Antibody mutations at a helical face of FlgN

The antibody Fv described here covers a mostly helical surface of the flagellar protein FlgN from Candidatus Fermentithermobacillaceae bacterium, where leucine, isoleucine and alanine side chains lie among charged ones. No experiment backs these results; the structures and binding outcomes are all predictions.

Target sequence: MTEKTLSFLLREIGSAIDRLIELAEQKTEVIVSGDVTGLNEIVAKEDDVSRSLAALEEERTRLAGPKAEASPEIETLRNSLREKAEKMRVLNERNQELLRQGLKLVEFELKLLMPQPSYKGAPAQGPVLFDHKV

Starting Fv: VH: EVHLVESGGALVKPGGSLKLSCAASGFLLFPYDMSWVRQTPDKRLEWVATIADFSDDTYYPDSVKGQFTISRDNAKNTLYLQMSSLKSEDTAMYYCSIHDDYGMAYWGQGTSVTVSS VL: DVLMTQTPLSLPVSLGDQASISCKSSQSLLDDSGNNGLEWYLQKPGQSPKLLVYKASNRASGVPDRFSGSGSGTDFTLKISRVEAEDLGTYYCFQSVDGLSAFGGGTKLEIK

Predicted structure:
């Protein structure tokens, strides 16, 4: 009974991460095209999925058992989640680098129009998208 | 980008207790091992605790076993170190780290703990 | 616990020199897969440690090829073929076999 509930939660967590991966791929497209409205919409969807993921993770933690007692099914699900999390991490790093390069381009263009620095190059202030120091 | 921020370091008297926190961003915690590492004033690095991926099994060196407790709240993306019965030799900079497939690839900047009368 | 012994404690060099740092463990670090659970870290002044080498001989991402790790079982070496100013700092070996971990005492690489 506990193992079936844990297996269900791991699959639901996997689906939530898959959704975040899809959003991260869409985010790359809107960053490259400069679609600020589209970027804001994706960030809002990311926030929604992240809250759902946090709730699932809280439940999973209550059901977690010793590593040595996990069934082959549970271990397969855990390995799948690790692969998804790594893919998400890589996509996030790429999107942040693309945003950083876009900010540098905007700063360069402003320096050409206004020889004295008057703009810090900060993009739109979404709390989730831009809460990293880069 | 993974960003780790430790907090909770303080000046405490011998025998006191303290709980350190490490907030993570840009990273899902539950699939990774995480550790606390301290650096004493003589610049020695000492591993003090690890919490395992998924299972949350915990590991400690003999020097702090029974004195420190590592835990995490994956929903809040936060790692903790509960320290009790503190002694002067526990004075150090305390770092948290996340293990990737290769090693401790992500480190915070540390929080300072001083145990002194 | 596994003891990790690093030598030397201090290694003064001139830029362009070769440097060699030894790390010895009280127990074999060789696991069932034939990998050694030994890592090397560099801590530059005012910074957190940075992973240089994992599994005794593999360079971490972004680490220059002048760094090379070698050894197996209980004896390990980190070599820097041509020391540059950015390589100065303190080097630590680290092992994590069987869920227990330990650092070596550190080797400070500094200018003569």
């Amino acid at each position: 009974m506990t193992e079936k509930t844990l297996s269900f939660l791991l699959r639901e967590i996997g689906s939530a991460i898959d959704r975040l991966i899809e959003l991260a791929e869409q985010k790359t497209e809107v960053i490259v095209s400069g679609d600020v409205t589209g970027l804001n919409e994706i960030v809002a969807k990311e926030d929604d999925v992240s809250r759902s993921l946090a709730a699932l993770e809280e439940e999973r933690t209550r059901l977690a058992g010793p590593k040595a007692e996990a069934s082959p099914e549970i271990e397969t699900l855990r390995n799948s989640l690790r692969e998804k999390a790594e893919k998400m991490r890589v996509l996030n790093e790429r999107n942040q680098e693309l945003l950083r390069q876009g900010l540098k381009l905007v700063e360069f263009e402003l320096k050409l129009l206004m020889p004295q620095p008057s703009y810090k190059g900060a993009p739109a202030q979404g709390p989730v998208l831009f809460d990293h120091k880069v | 980008e993974v960003h780790l921020v430790e907090s909770g370091g303080a000046l405490v008297k011998p025998g006191g207790s303290l709980k350190l926190s490490c907030a993570a961003s840009g990273f899902l915690l539950f699939p990774y091992d995480m550790s606390w590492v301290r650096q004493t004033p003589d610049k020695r690095l000492e591993w003090v605790a690890t919490i395992a991926d998924f299972s949350d099994d915990t590991y400690y060196p003999d020097s702090v076993k029974g004195q420190f407790t590592i835990s995490r709240d994956n929903a809040k993306n936060t790692l903790y170190l509960q320290m009790s019965s503190l002694k002067s030799e526990d004075t150090a900079m305390y770092y948290c780290s996340i293990h990737d497939d290769y090693g401790m690839a992500y480190w915070g900047q540390g929080t300072s703990v001083t145990v002194s009368s | 616990d596994v003891l990790m012994t690093q030598t030397p404690l201090s290694l003064p060099v001139s830029l362009g020199d070769q440097a060699s740092i030894s790390c010895k463990s009280s127990q074999s670090l060789l696991d069932d897969s034939g990998n050694n659970g030994l890592e090397w870290y560099l801590q530059k002044p005012g910074q957190s440690p940075k992973l240089l080498v994992y599994k005794a001989s593999n360079r971490a991402s972004g680490v220059p090829d002048r760094f090379s790790g070698s050894g197996s079982g209980t004896d390990f070496t980190l070599k820097i073929s041509r020391v540059e100013a950015e390589d100065l700092g303190t080097y630590y070996c680290f092992q994590s076999v069987d869920g227990l971990s330990a650092f070596g005492g550190g080797t400070k690489l500094e200018i003569k």

Numbering is sequential along each chain. Antibody residues carry a chain label, VH or VL, and unlabelled residues belong to FlgN. The starting contacts all come from VH. In CDR-H1, VH L28 lies against I17, L53 and A85, and VH F30 against I13, E57 and L81. In CDR-H2, VH F54 rests on R78 and L81, while VH D53 forms salt bridges with K67 and R82. Each mutant is built on and compared with the reference, the best design up to that point.

With VH G26A, P31V and D56R, predicted binding is stronger. VH R56 lies against T61, which the aspartate only grazed. VH V31 keeps the proline's side-chain contact and backbone hydrogen bond with R82, and VH A26, like the glycine, just brushes R89. The pose shifts: VH F27 leaves R89 for I17, L20 and L53, and VH N74 stops resting on E57. Added hydrophobic contact may help, though no single mutation can be credited. This mutant becomes the reference.

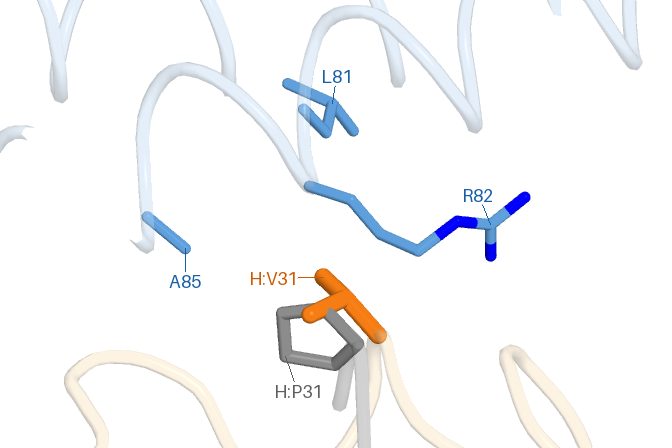
VH P31V beside L81, R82 and A85, with the old side chain gray, the new one orange and target residues blue. Only one of the repeated predictions is pictured each time, with dashes for its possible hydrogen bonds; the text counts only contacts that most of the models share.

VH L28V with D33S gives stronger predicted binding. The valine keeps the leucine's contacts with I17 and L53 and adds A85, while the serine gives up a marginal contact with K67. VH F27 leaves the hydrophobic patch, VH F30 reaches L53, and hydrogen bonds form from VH S25 to Q96 and from the VH V2 backbone to E93. A compact side chain at VH 28 may let the loop seat better. Both mutations are carried forward.

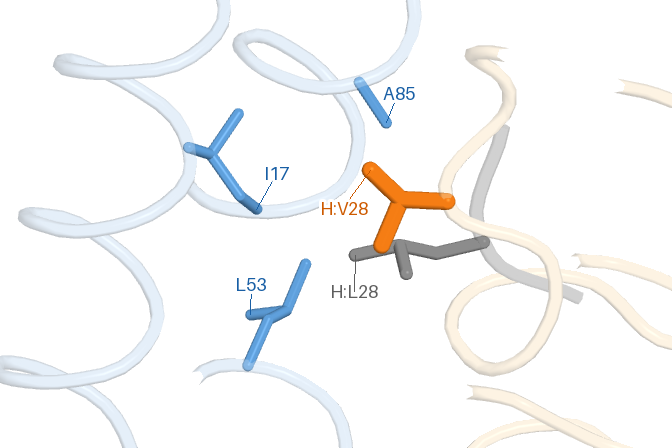
VH L28V with I17, L53 and A85.

For VH Y32L and S55A, predicted binding is weaker. The leucine loses the tyrosine's contact with A85, although VH V31 picks it up, and the alanine skims T61 where the serine lay against K67. The hydrogen bonds to E93 and from VH Y106 to R89 disappear, and VH V28 leaves L53. These scattered losses suggest that the loops sit less well, and the reference stays.

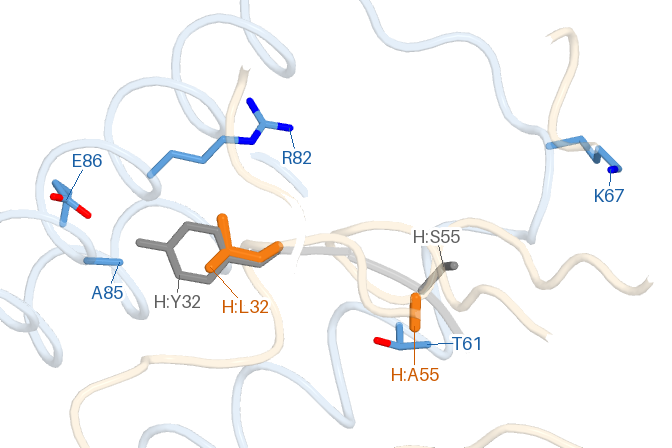
VH Y32L and S55A with T61, K67, R82, A85 and E86.

The combination VH F30Y, Y32F and D57L makes predicted binding much weaker. The Fv cannot be placed reliably, so its new contacts are unknown. In the reference, VH F30 sits against I13, L53 and E57, VH Y32 touches A85, and VH D57 hydrogen-bonds to the K67 backbone. Leucine's side chain cannot make that bond, and an added hydroxyl may fit poorly at the largely nonpolar site of VH F30.

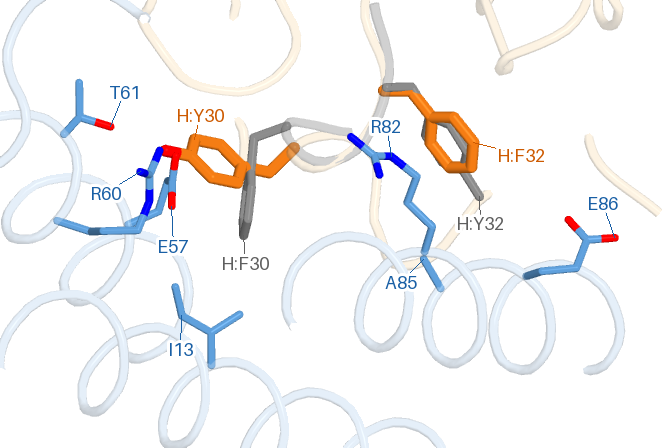
VH F30Y and Y32F overlaid on the reference pose, with I13, E57, R60, T61, R82, A85 and E86.

VH V31E, S55D and D57F together leave predicted binding far weaker. The residues they replace contact R82, K67 and the K67 backbone, respectively. Acidic side chains might seem suited to these basic neighbours, but no dependable pose emerges. Lost nonpolar contact at VH 31 or the lost hydrogen bond at VH 57 could outweigh any attraction.

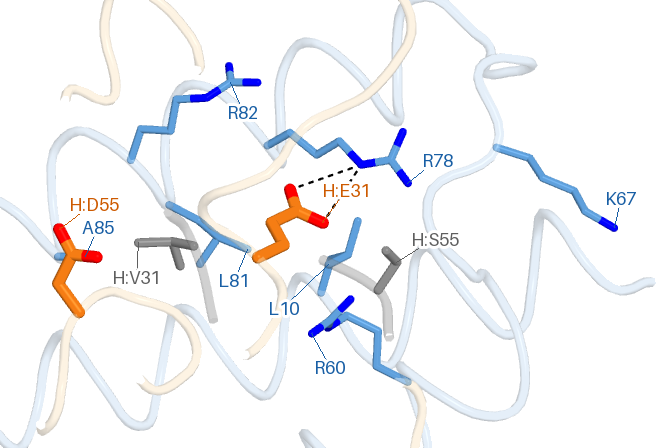
VH V31E and S55D with L10, R60, K67, R78, L81, R82 and A85.

With VH F54Y and S55T, predicted binding is much weaker. In the reference, the VH F54 ring nestles among L10, R60, R78 and L81, its backbone hydrogen-bonded to R60, and VH S55 lies against K67. The mutant's placement is uncertain, but the site may have little room for an extra hydroxyl or methyl group.

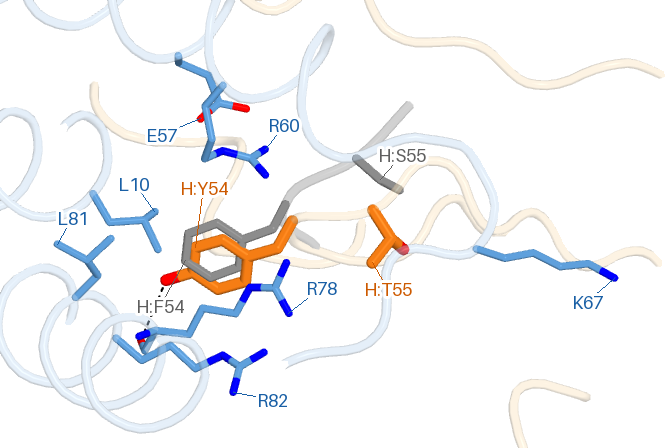
VH F54Y and S55T with L10, E57, R60, K67, R78, L81 and R82.

The mutant carrying VH F27H, Y32R and D53E shows far weaker predicted binding. The histidine only grazes M88, whereas the phenylalanine rested on R89. The arginine trades the tyrosine's A85 contact for a place against R82, where like charges probably repel. The glutamate keeps the salt bridge to R82 but not to K67. VH S25 also loses its bond to Q96, and VH F54 its contact with L10.

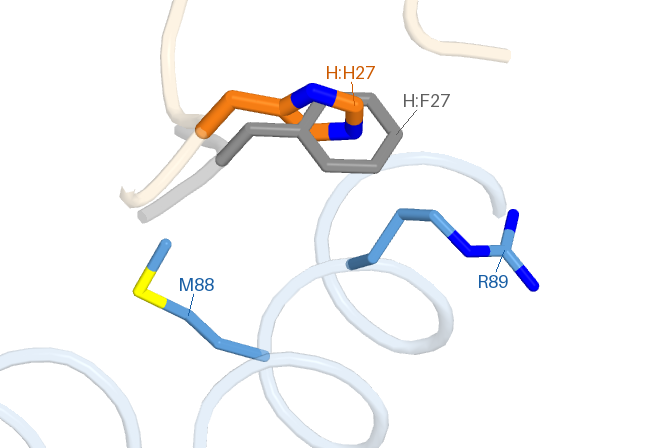
VH F27H with M88 and R89.

VH A26F paired with F30L yields weaker predicted binding. VH F26 spreads over N92, E93 and Q96, well beyond the alanine's light touch on M88 and N92. VH H3 gains a hydrogen bond to E93, and VH V31 reaches L81. However, VH L30 keeps only I13 and E57, so that both it and VH V28 lose L53, and the hydrogen bonds from VH V2 and VH S25 go. The new contacts apparently fail to make up for these losses.

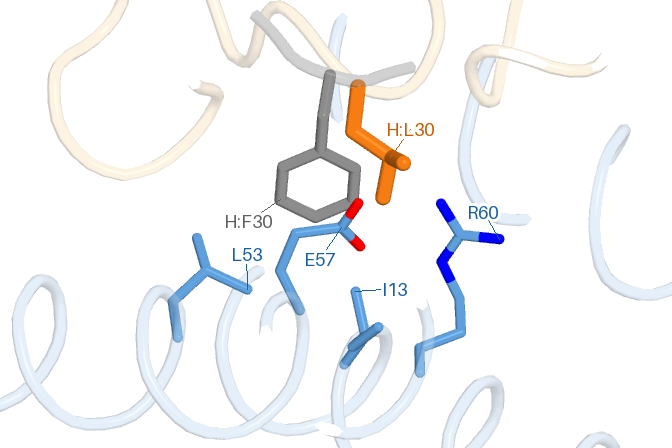
VH F30L with I13, L53, E57 and R60.

For VH F27K, Y32V and F54Y, predicted binding is much weaker. No trustworthy arrangement of the complex is found. The mutations alter aromatic residues that contact R89, A85 and the site around L10 and L81, and the lysine could bring positive charge close to R89. Any of them could contribute.

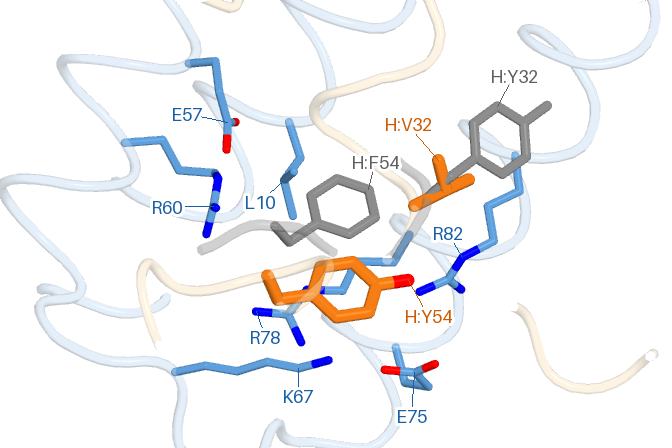
VH F54Y and Y32V superposed on the reference pose, with L10, E57, R60, K67, E75, R78 and R82.

With VH M34T and Y102K, predicted binding comes out stronger. Neither position, in CDR-H1 and CDR-H3 respectively, touches FlgN consistently before or after mutation, so the contacts do not explain the gain. An indirect effect on loop shape is possible. This mutant is the new reference.

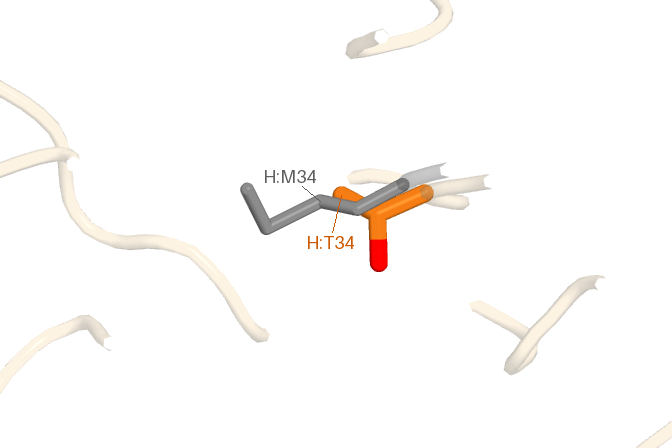
VH M34T, with no target residue near enough to draw.

VH S55W and Y59G make predicted binding far weaker. In the current reference, VH S55 lightly touches E57, R60 and T61, and VH Y59 has no lasting target contact. The mutant's pose is unresolved. Tryptophan may crowd the neighbouring helix, and glycine may loosen CDR-H2.

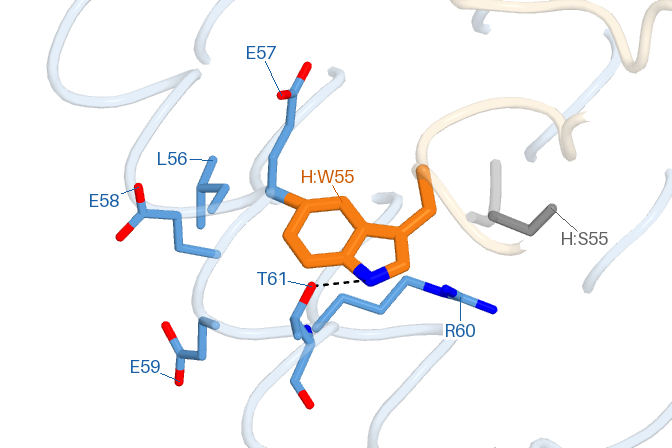
VH S55W with L56, E57, E58, E59, R60 and T61.

The pair VH F27Q and F54E gives much weaker predicted binding. It removes the ring lying on R89 and the ring held among L10, R60, R78 and L81, and the Fv has no reliable placement. Despite the nearby arginines, glutamate is probably a poor substitute for a ring that also covers leucines.

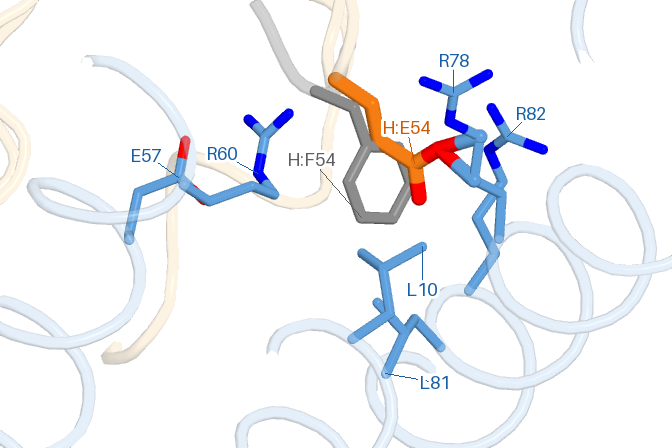
VH F54E with L10, E57, R60, R78, L81 and R82.

When VH V31H and Y106Q are combined, predicted binding is far weaker. The valine and tyrosine lie against R82 and R89, respectively, in the reference. Their more polar replacements may cover the aliphatic stems of these arginines less well, although the modelled complex is too uncertain to show this.

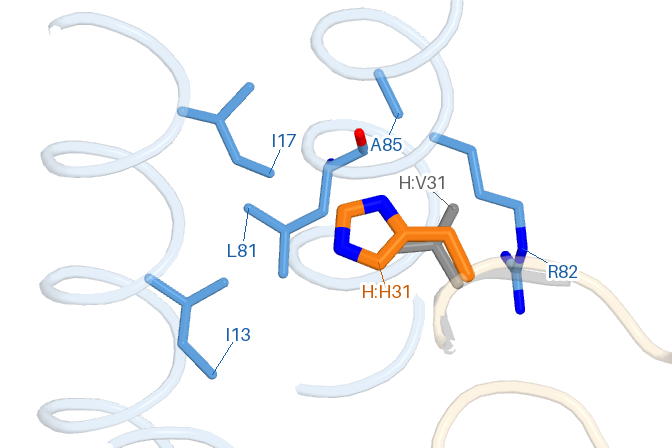
VH V31H laid onto the reference pose, with I13, I17, L81, R82 and A85.

VH F30P with F54S leaves predicted binding much weaker. These mutations take away the ring against I13 and L53 and the ring against L10 and L81, and no credible pose results. The small replacements probably leave both sites underfilled, and proline also restricts the backbone.

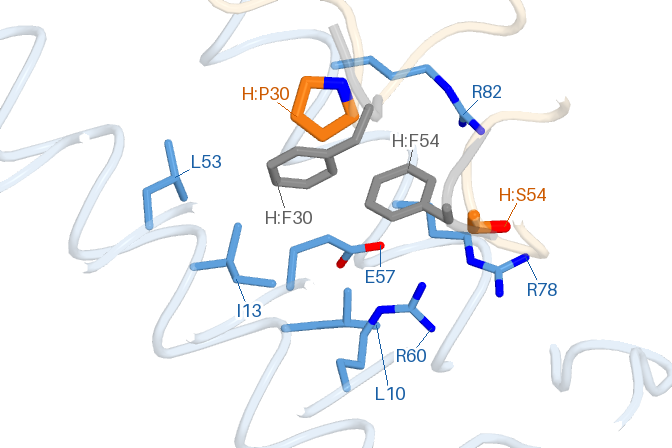
VH F54S and F30P overlaid on the reference pose, with L10, I13, L53, E57, R60, R78 and R82.

With VH D53A and F54Y, predicted binding is far weaker. The Fv adopts a different pose in which neither new residue holds a contact with FlgN. The salt bridge to R82 is gone, along with the ring's contacts and the backbone bond to R60. This suggests that the original pair helps anchor CDR-H2.

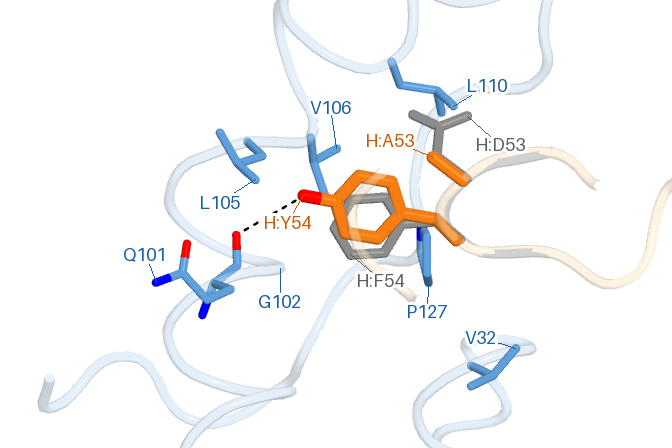
VH F54Y and D53A, with the reference laid onto the new pose and target residues V32, Q101, G102, L105, V106, L110 and P127 drawn.

Restoring two starting residues through VH A26G and V28L makes predicted binding much weaker. In the current reference, the VH A26 backbone hydrogen-bonds to N92, whereas the glycine only brushes M88, R89 and N92. The leucine keeps L53 and M88 but exchanges the valine's A85 contact for I17, and VH N74 leaves A54. A more flexible backbone and a longer side chain may unseat CDR-H1, though their effects cannot be separated.

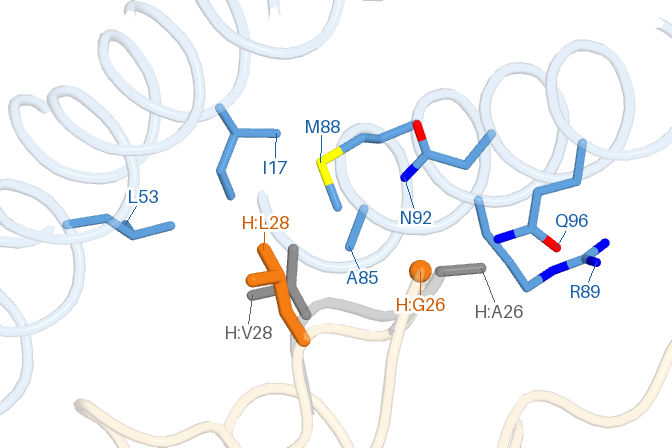
VH V28L and A26G with I17, L53, A85, M88, R89, N92 and Q96.

VH F54H together with Y59D shows far weaker predicted binding. The histidine keeps the contacts with R60 and R78, including the backbone bond, and adds a hydrogen bond to E57, but it loses L10 and L81. VH 59 has no steady contact in either form. The new polar bond seems not to repay the lost hydrophobic contact, although VH D59 could also act indirectly.

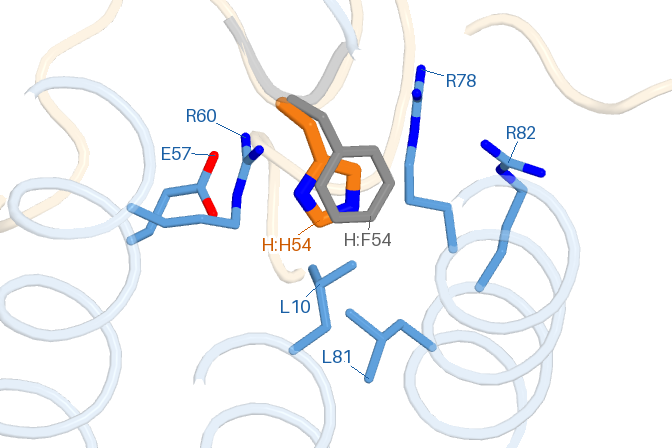
VH F54H with L10, E57, R60, R78, L81 and R82.

The best design overall carries VH G26A, L28V, P31V, D33S, M34T, D56R and Y102K, with VL unchanged. Its predicted binding is much stronger than that of the starting Fv, and its interface is modelled with confidence.

Final Fv: VH: EVHLVESGGALVKPGGSLKLSCAASAFVLFVYSTSWVRQTPDKRLEWVATIADFSRDTYYPDSVKGQFTISRDNAKNTLYLQMSSLKSEDTAMYYCSIHDDKGMAYWGQGTSVTVSS VL: DVLMTQTPLSLPVSLGDQASISCKSSQSLLDDSGNNGLEWYLQKPGQSPKLLVYKASNRASGVPDRFSGSGSGTDFTLKISRVEAEDLGTYYCFQSVDGLSAFGGGTKLEIK

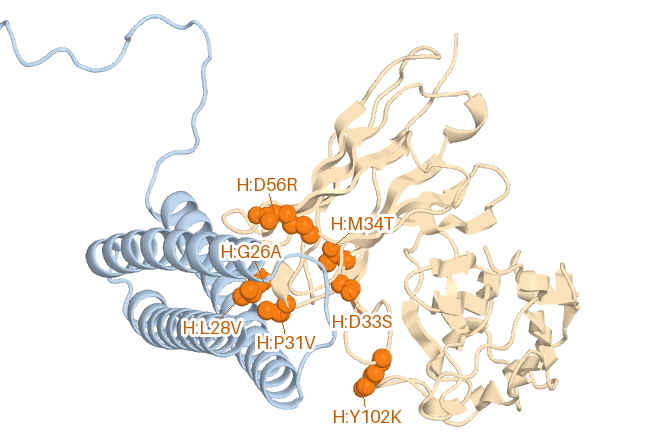
The whole final complex, with FlgN pale blue, the Fv pale orange and side chains that differ from the start as orange spheres.

The predictions favor a binder that covers FlgN's hydrophobic residues with closely fitting nonpolar side chains: phenylalanine at VH 54 against L10, L81, R60 and R78, phenylalanine at VH 30 against I13 and L53, and valine at VH 28 against L53, A85 and M88. Around this core, they favor VH V31 and the acidic VH D53 at R82, the aromatic VH F27 and Y106 on R89, VH R56 on T61, VH D57 beside K67, and VH A26 with its backbone bonded to N92.

Every mutant that replaces VH F27, F30, Y32, F54 or S55 has weaker predicted binding, even with similar residues. The changes to avoid are polar replacements in the hydrophobic sites, positive charge beside R82 or R89, and bulk at VH 55. Since all mutations are made in groups, these preferences are inferences from recurring patterns.